The target is the transcriptional regulatory protein DegU from Halomonas.

Target sequence: MIKVLVVEDHAFMRDMLQEFIDQEEDLEVCETVESGEVALESLKEMTPDLVLVDLSLGGINGLDLIKSIKVKYPAMKCAILSGHGERHYVDQAFEAGAEGYILKGDPDELPGSIRQMMQGRRYVSKTL

Starting binder: QRRRRRRAGFGISEEELERLRARLRERGGVTRETLSALIQAYFAIQTGDVETYERSIERIRRRQ

Here is the predicted structure of the unmutated complex.
Amino acid sequence: MIKVLVVEDHAFMRDMLQEFIDQEEDLEVCETVESGEVALESLKEMTPDLVLVDLSLGGINGLDLIKSIKVKYPAMKCAILSGHGERHYVDQAFEAGAEGYILKGDPDELPGSIRQMMQGRRYVSKTL
Amino acid sequence: QRRRRRRAGFGISEEELERLRARLRERGGVTRETLSALIQAYFAIQTGDVETYERSIERIRRRQ
């Protein structure tokens, strides 16, 4: 069972992502949190296999969150889920330490992308 | 932030998607394909992509 922490500040998207990921037999959302600050607190008490981070968080943005996670938990796998398809965001995500960059416009790629990142591969949405 | 609920220039709001999902849940749950389409529709609202929104809604309606 691959455990995913979802960081997303919009309740509708947060709930949909949980229900979507949980339909996979080998994936489970272990917690959803609404902010980067809450994510950092949760990581003190739990160890997900991957942290899925919305790029456009209202407080700590997704790139800065990944940087913070990687400082404290260098082996923690992180991926960006984003509505932005510009290449410079992809580059910035990998510079921050992300293992993947998945577009919200391509949600069907998300389960397979998680599996690939668990195998030690980088993932970028196919339309990039 | 409140403008996003009125948004995208084509008169569709996140609130309408929330109501659609709630109705679908009352009917016995939401399939993986329907969740995928709801996520795409939400994203289409954020980017103003009317064509993607309409296709996503049609995907949902075809499963009913």

All structures and binding outcomes here are computed predictions, with no experimental measurement behind them.

Q: Is the V30M variant predicted to bind more strongly than the starting binder?

A: Yes, and it becomes the incumbent, the best design so far. In a binder loop, Val30 makes a backbone hydrogen bond to target Gln23, whereas Met30 only grazes target Met16 and Gln23. These contacts do not explain the gain.

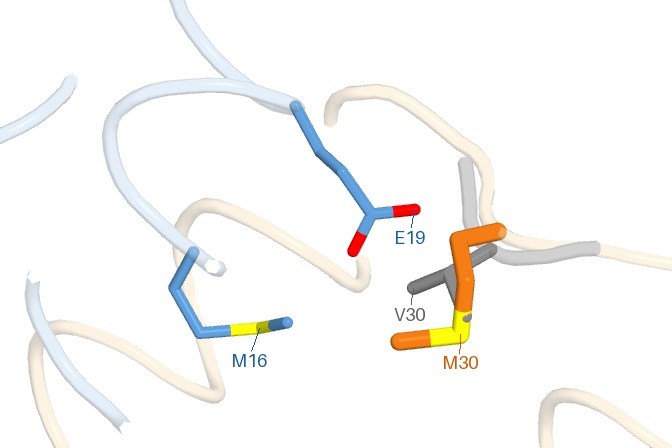
V30M near target Met16 and Glu19, with the old side chain gray, the new one orange and target residues blue. Each close-up shows one of several predicted models, with close polar atoms joined by dashes; the text goes by what most predictions agree on, which may be fewer bonds.

Q: What verdict do the predictions give L17R/R32M/L38R?

A: Very unfavourable; binding falls sharply, and the incumbent stays. The binder can no longer be placed reliably on the target. Its Leu17 and Leu38 ordinarily rest against target Phe12 and Met16, respectively, so putting charges on that hydrophobic patch is a plausible cause. Arg32, which contacts target Phe20 and Glu24, is also replaced.

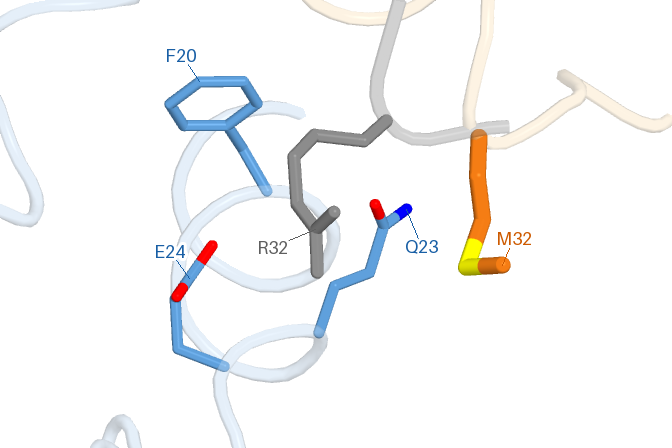
R32M with target Phe20, Gln23 and Glu24.

Q: What is the predicted effect of E18R/S36T/L38W on binding?

A: Negative, so the incumbent stays. Arg18 loses glutamate's contact with target Phe12. Thr36 keeps the hydrogen bond to target Asp108 but shifts from Phe20 to Pro107. Trp38, despite its bulk, only brushes target Phe12 and Met16. Contacts along binder helix 2 also rearrange, suggesting an altered fit.

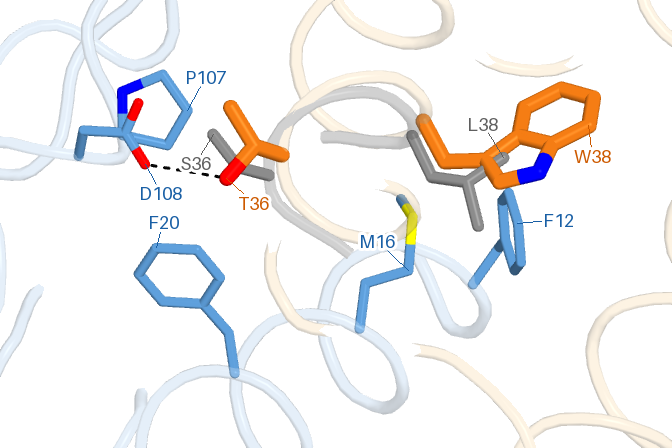
S36T and L38W with target Phe12, Met16, Phe20, Pro107 and Asp108.

Q: Is the target expected to be bound less tightly after R25E/M30R/F43V?

A: No, about equally tightly, and the incumbent stays. Glu25 gives up the salt bridge to target Glu19, but Arg30 forms one, perhaps compensating. The smaller Val43 loses phenylalanine's contact with target Gly83 while still touching Lys104 and Gly105.

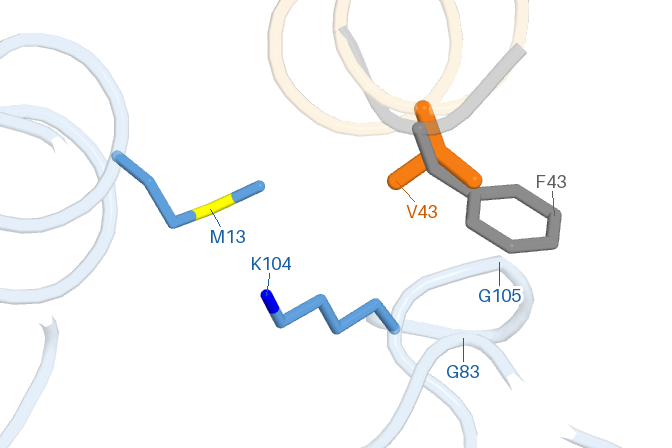
F43V with target Met13, Gly83, Lys104 and Gly105.

Q: Does R32L/Q40S/R59Q reduce the binder's predicted affinity?

A: Yes, greatly, and the incumbent stays. Leu32 still meets target Phe20, but salt bridges from binder position 32 to target Glu24 and from position 59 to Asp108 disappear. The short Ser40 loses glutamine's hydrogen bond to the target Gly105 backbone and hardly reaches Pro107. These losses may add up.

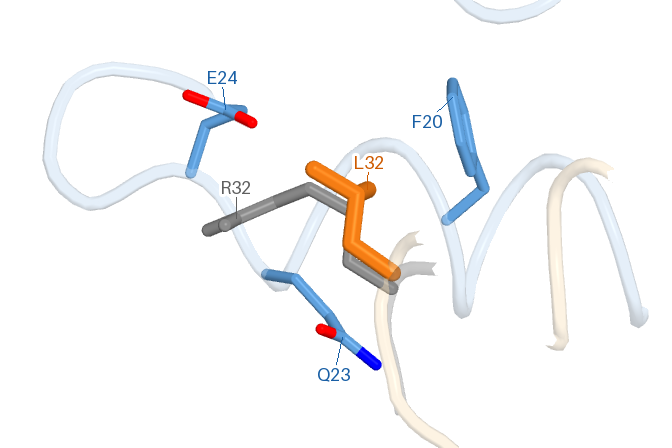
R32L with target Phe20, Gln23 and Glu24.

Q: Is E14L/R32S/F43V predicted to be a better binder than the incumbent?

A: Yes, and it becomes the incumbent. Ser32, in helix 3, trades arginine's contacts with target Phe20 and Glu24 for one with Gln23, so the Glu24 salt bridge appears dispensable. Val43 again touches target Lys104 and Gly105, and position 14 makes no lasting contact before or after. The contacts leave the gain unexplained.

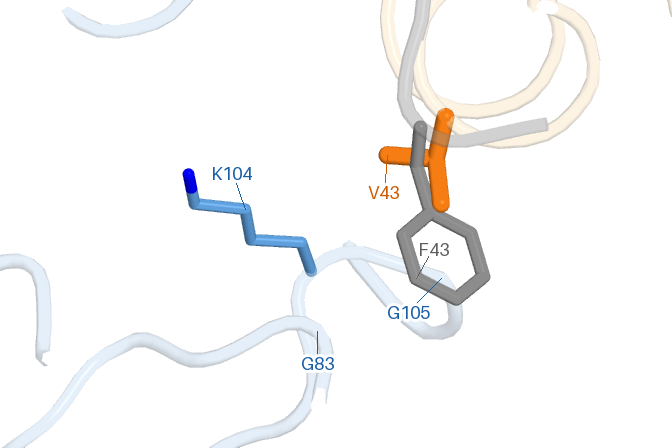
F43V with target Gly83, Lys104 and Gly105.

Q: Is the A8R/S32A/Q40R variant predicted to bind more strongly?

A: No, it appears comparable, and the incumbent stays. Ala32 touches target Gln23 as serine does, and position 8 remains out of steady contact. Arg40 keeps target Pro107 and exchanges the Gly105 hydrogen bond for an Asp108 salt bridge, possibly an even trade.

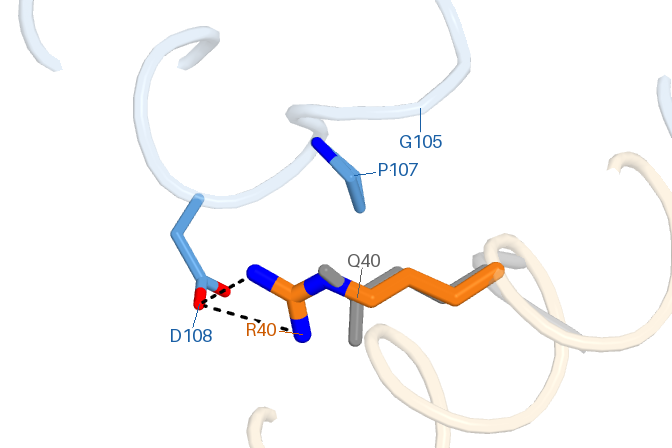
Q40R with target Gly105, Pro107 and Asp108.

Q: What verdict do the predictions give R21N/L35F/V43I?

A: Unfavourable; binding goes down, and the incumbent stays. Asn21, shorter than arginine, keeps target Phe12 but loses Met16. Phe35 meets the same target residues as leucine (Glu19, Phe20 and Gln23), while Ile43 swaps target Gly105 for Met13. Thinner coverage of Met16 may contribute.

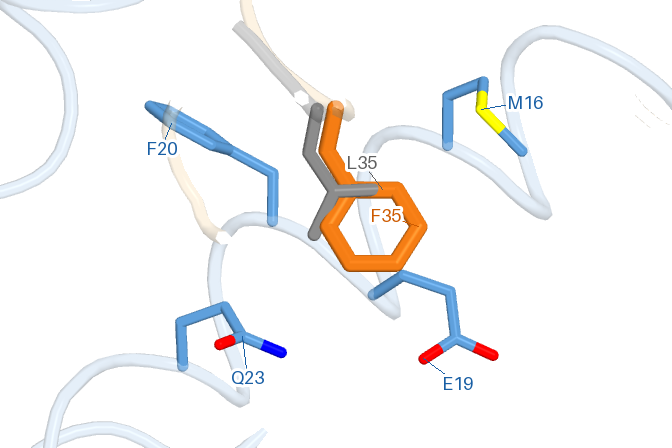
L35F with target Met16, Glu19, Phe20 and Gln23.

Q: What is the predicted effect of R21L/L38A/I39V on binding?

A: Negative, so the incumbent stays. Every side chain shrinks and loses close contact with target Met16. Leu21 keeps only target Phe12, Ala38 scarcely reaches the surface, and Val39 also lets go of Phe20 while retaining Met13 and Pro107. The hydrophobic centre is probably left underfilled.

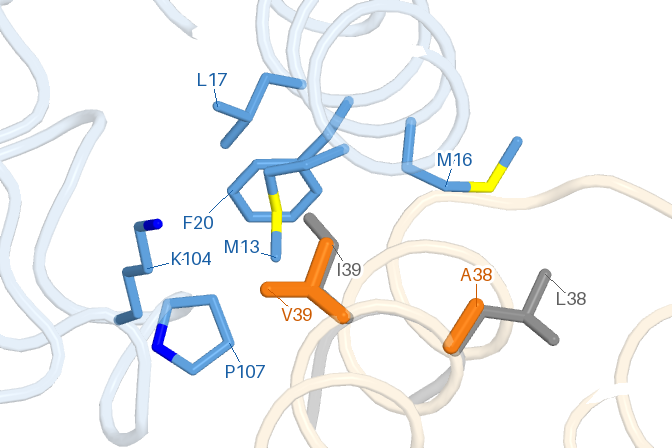
I39V and L38A with target Met13, Met16, Leu17, Phe20, Lys104 and Pro107.

Q: Is the target expected to be bound less tightly after R21I/S36M/I39L?

A: Yes, much less tightly, and the incumbent stays. Ile21 loses target Met16, and Met36 lies against target Pro107 and Asp108 without serine's hydrogen bond. Leu39 keeps isoleucine's partners and adds target Leu17. Replacing a hydroxyl with a bulky nonpolar group beside a carboxylate may be costly, though no mutation is tested alone.

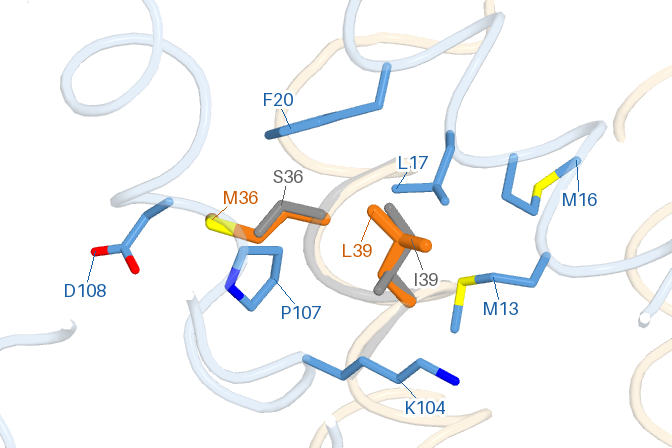
I39L and S36M with target Met13, Met16, Leu17, Phe20, Lys104, Pro107 and Asp108.

Q: Does Q46E reduce the binder's predicted affinity?

A: No, affinity seems steady, and the incumbent stays. Binder Gln46 has no stable contact here, and Glu46 only skims target His10 and Lys104, forming no salt bridge. Binder Tyr42 loses its hydrogen bond to His10 at no evident cost.

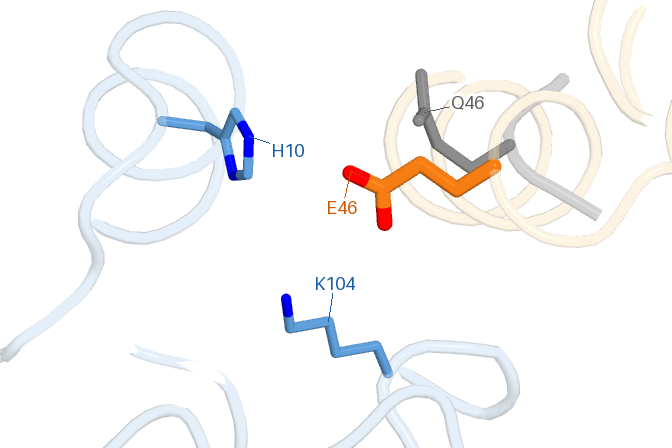
Q46E with target His10 and Lys104.

Q: Is L14I/E18Q/R21P predicted to be a better binder than the incumbent?

A: No, they are on par, and the incumbent stays. Ile14 makes no steady contact, and Gln18 rests on target Phe12 as glutamate does. Proline usually disturbs helices, yet Pro21 preserves contact with both target Phe12 and Met16. That coverage may matter more than arginine's charge.

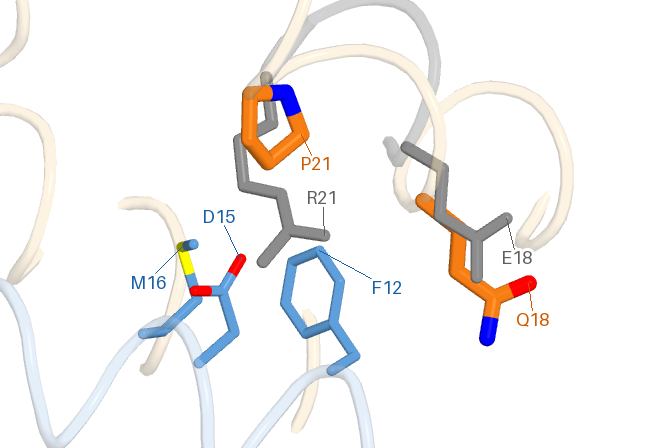
R21P and E18Q with target Phe12, Asp15 and Met16.

Q: Is the L35D/L38I/Q40M variant predicted to bind more strongly?

A: No, it appears to bind more weakly, and the incumbent stays. Asp35 gains a hydrogen bond to target Gln23 but places negative charge beside Glu19, a likely source of repulsion. Ile38 keeps target Met16, while Met40 keeps Pro107 and loses the Gly105 hydrogen bond. Binder Tyr42 also leaves target His10.

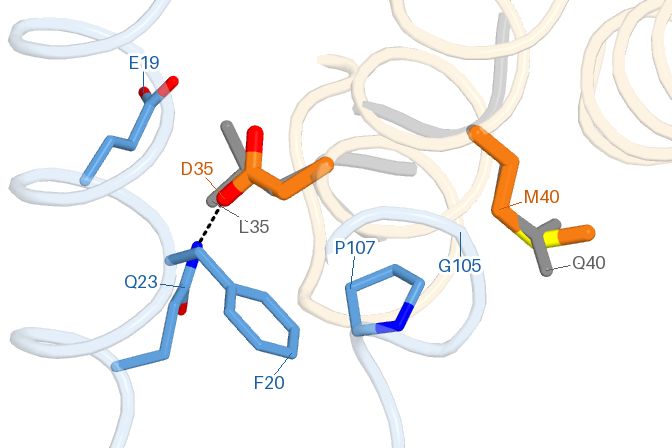
L35D and Q40M with target Glu19, Phe20, Gln23, Gly105 and Pro107.

Q: What verdict do the predictions give L35K/Q40L/Y42F?

A: Favourable; binding goes up, and this becomes the incumbent. Lys35 lies along target Met16, Glu19 and Phe20 and hydrogen-bonds to Gln23. Its long hydrocarbon stem and positive tip plausibly suit this hydrophobic patch with an acidic edge. Leu40 and Phe42 give up hydrogen bonds but stay against target Gly105 and Pro107, and His10, Phe12 and Met13, respectively. Binder Arg25 also gains a salt bridge to target Asp15.

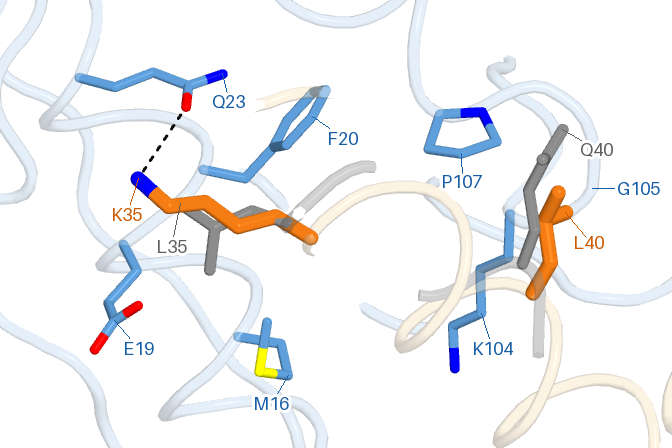
L35K and Q40L with target Met16, Glu19, Phe20, Gln23, Lys104, Gly105 and Pro107.

Q: What is the predicted effect of T47H on binding?

A: Neutral, so the incumbent stays. His47, in helix 3, reaches target Gly83 where threonine has no steady contact, while binder Leu38 loses target Phe12. Extending the interface here brings no clear benefit.

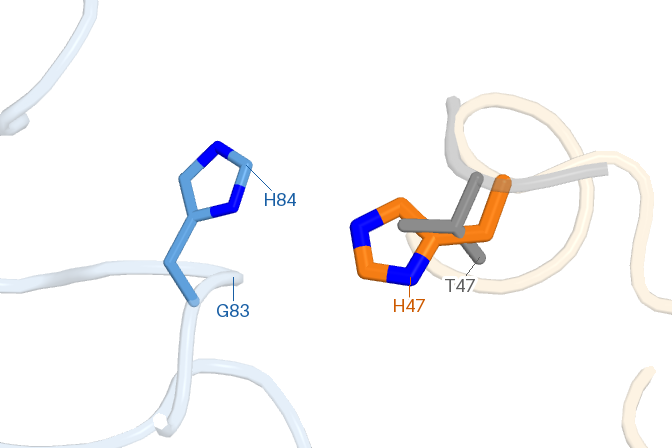
T47H with target Gly83 and His84.

Q: Is the target expected to be bound less tightly after I12R/E15A/L40Q?

A: No, about equally tightly, and the incumbent stays. Binder positions 12 and 15 make no lasting contact either way. Gln40 restores the hydrogen bond to target Gly105 and keeps Pro107. This suggests that the earlier gain owes more to Lys35 or Phe42 than to Leu40.

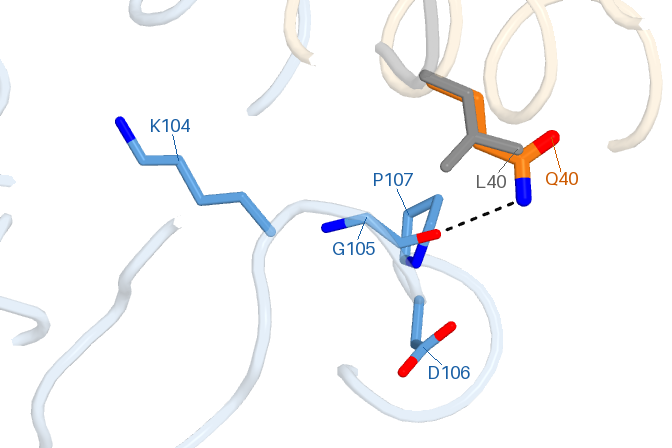
L40Q with target Lys104, Gly105, Asp106 and Pro107.

The best design carries E14L/V30M/R32S/L35K/Q40L/Y42F/F43V. It is predicted to bind far better than the starting binder, with a confidently modelled interface.

Final binder: QRRRRRRAGFGISLEELERLRARLRERGGMTSETKSALILAFVAIQTGDVETYERSIERIRRRQ

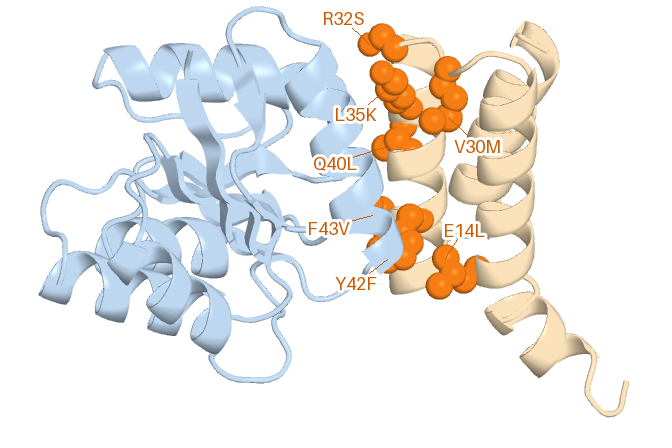
The final complex, with the target pale blue, the binder pale orange and side chains that differ from the start as orange spheres.

The predictions favour close hydrophobic coverage of target Phe12, Met13, Met16, Phe20 and Pro107. Binder Leu38, Ile39 and an aromatic residue at 42 supply it from helix 3, supported by Leu17 and Arg21 in helix 2. Around this centre, they favour positive side chains at binder 21, 25 and 35 near target Asp15 and Glu19, a small residue at 32 beside target Gln23, and Ser36 hydrogen-bonding to target Asp108. Binder position 40 accepts leucine, glutamine or arginine against target Pro107, and valine suffices at 43.

The changes to avoid, on these predictions, are charges at binder 17 and 38, reshaping 38 or 39, losing target Met16 from 21, an acid at 35, larger residues at 36, and long hydrophobic ones at 32. Each is tested only alongside other mutations, so its individual cost remains an inference.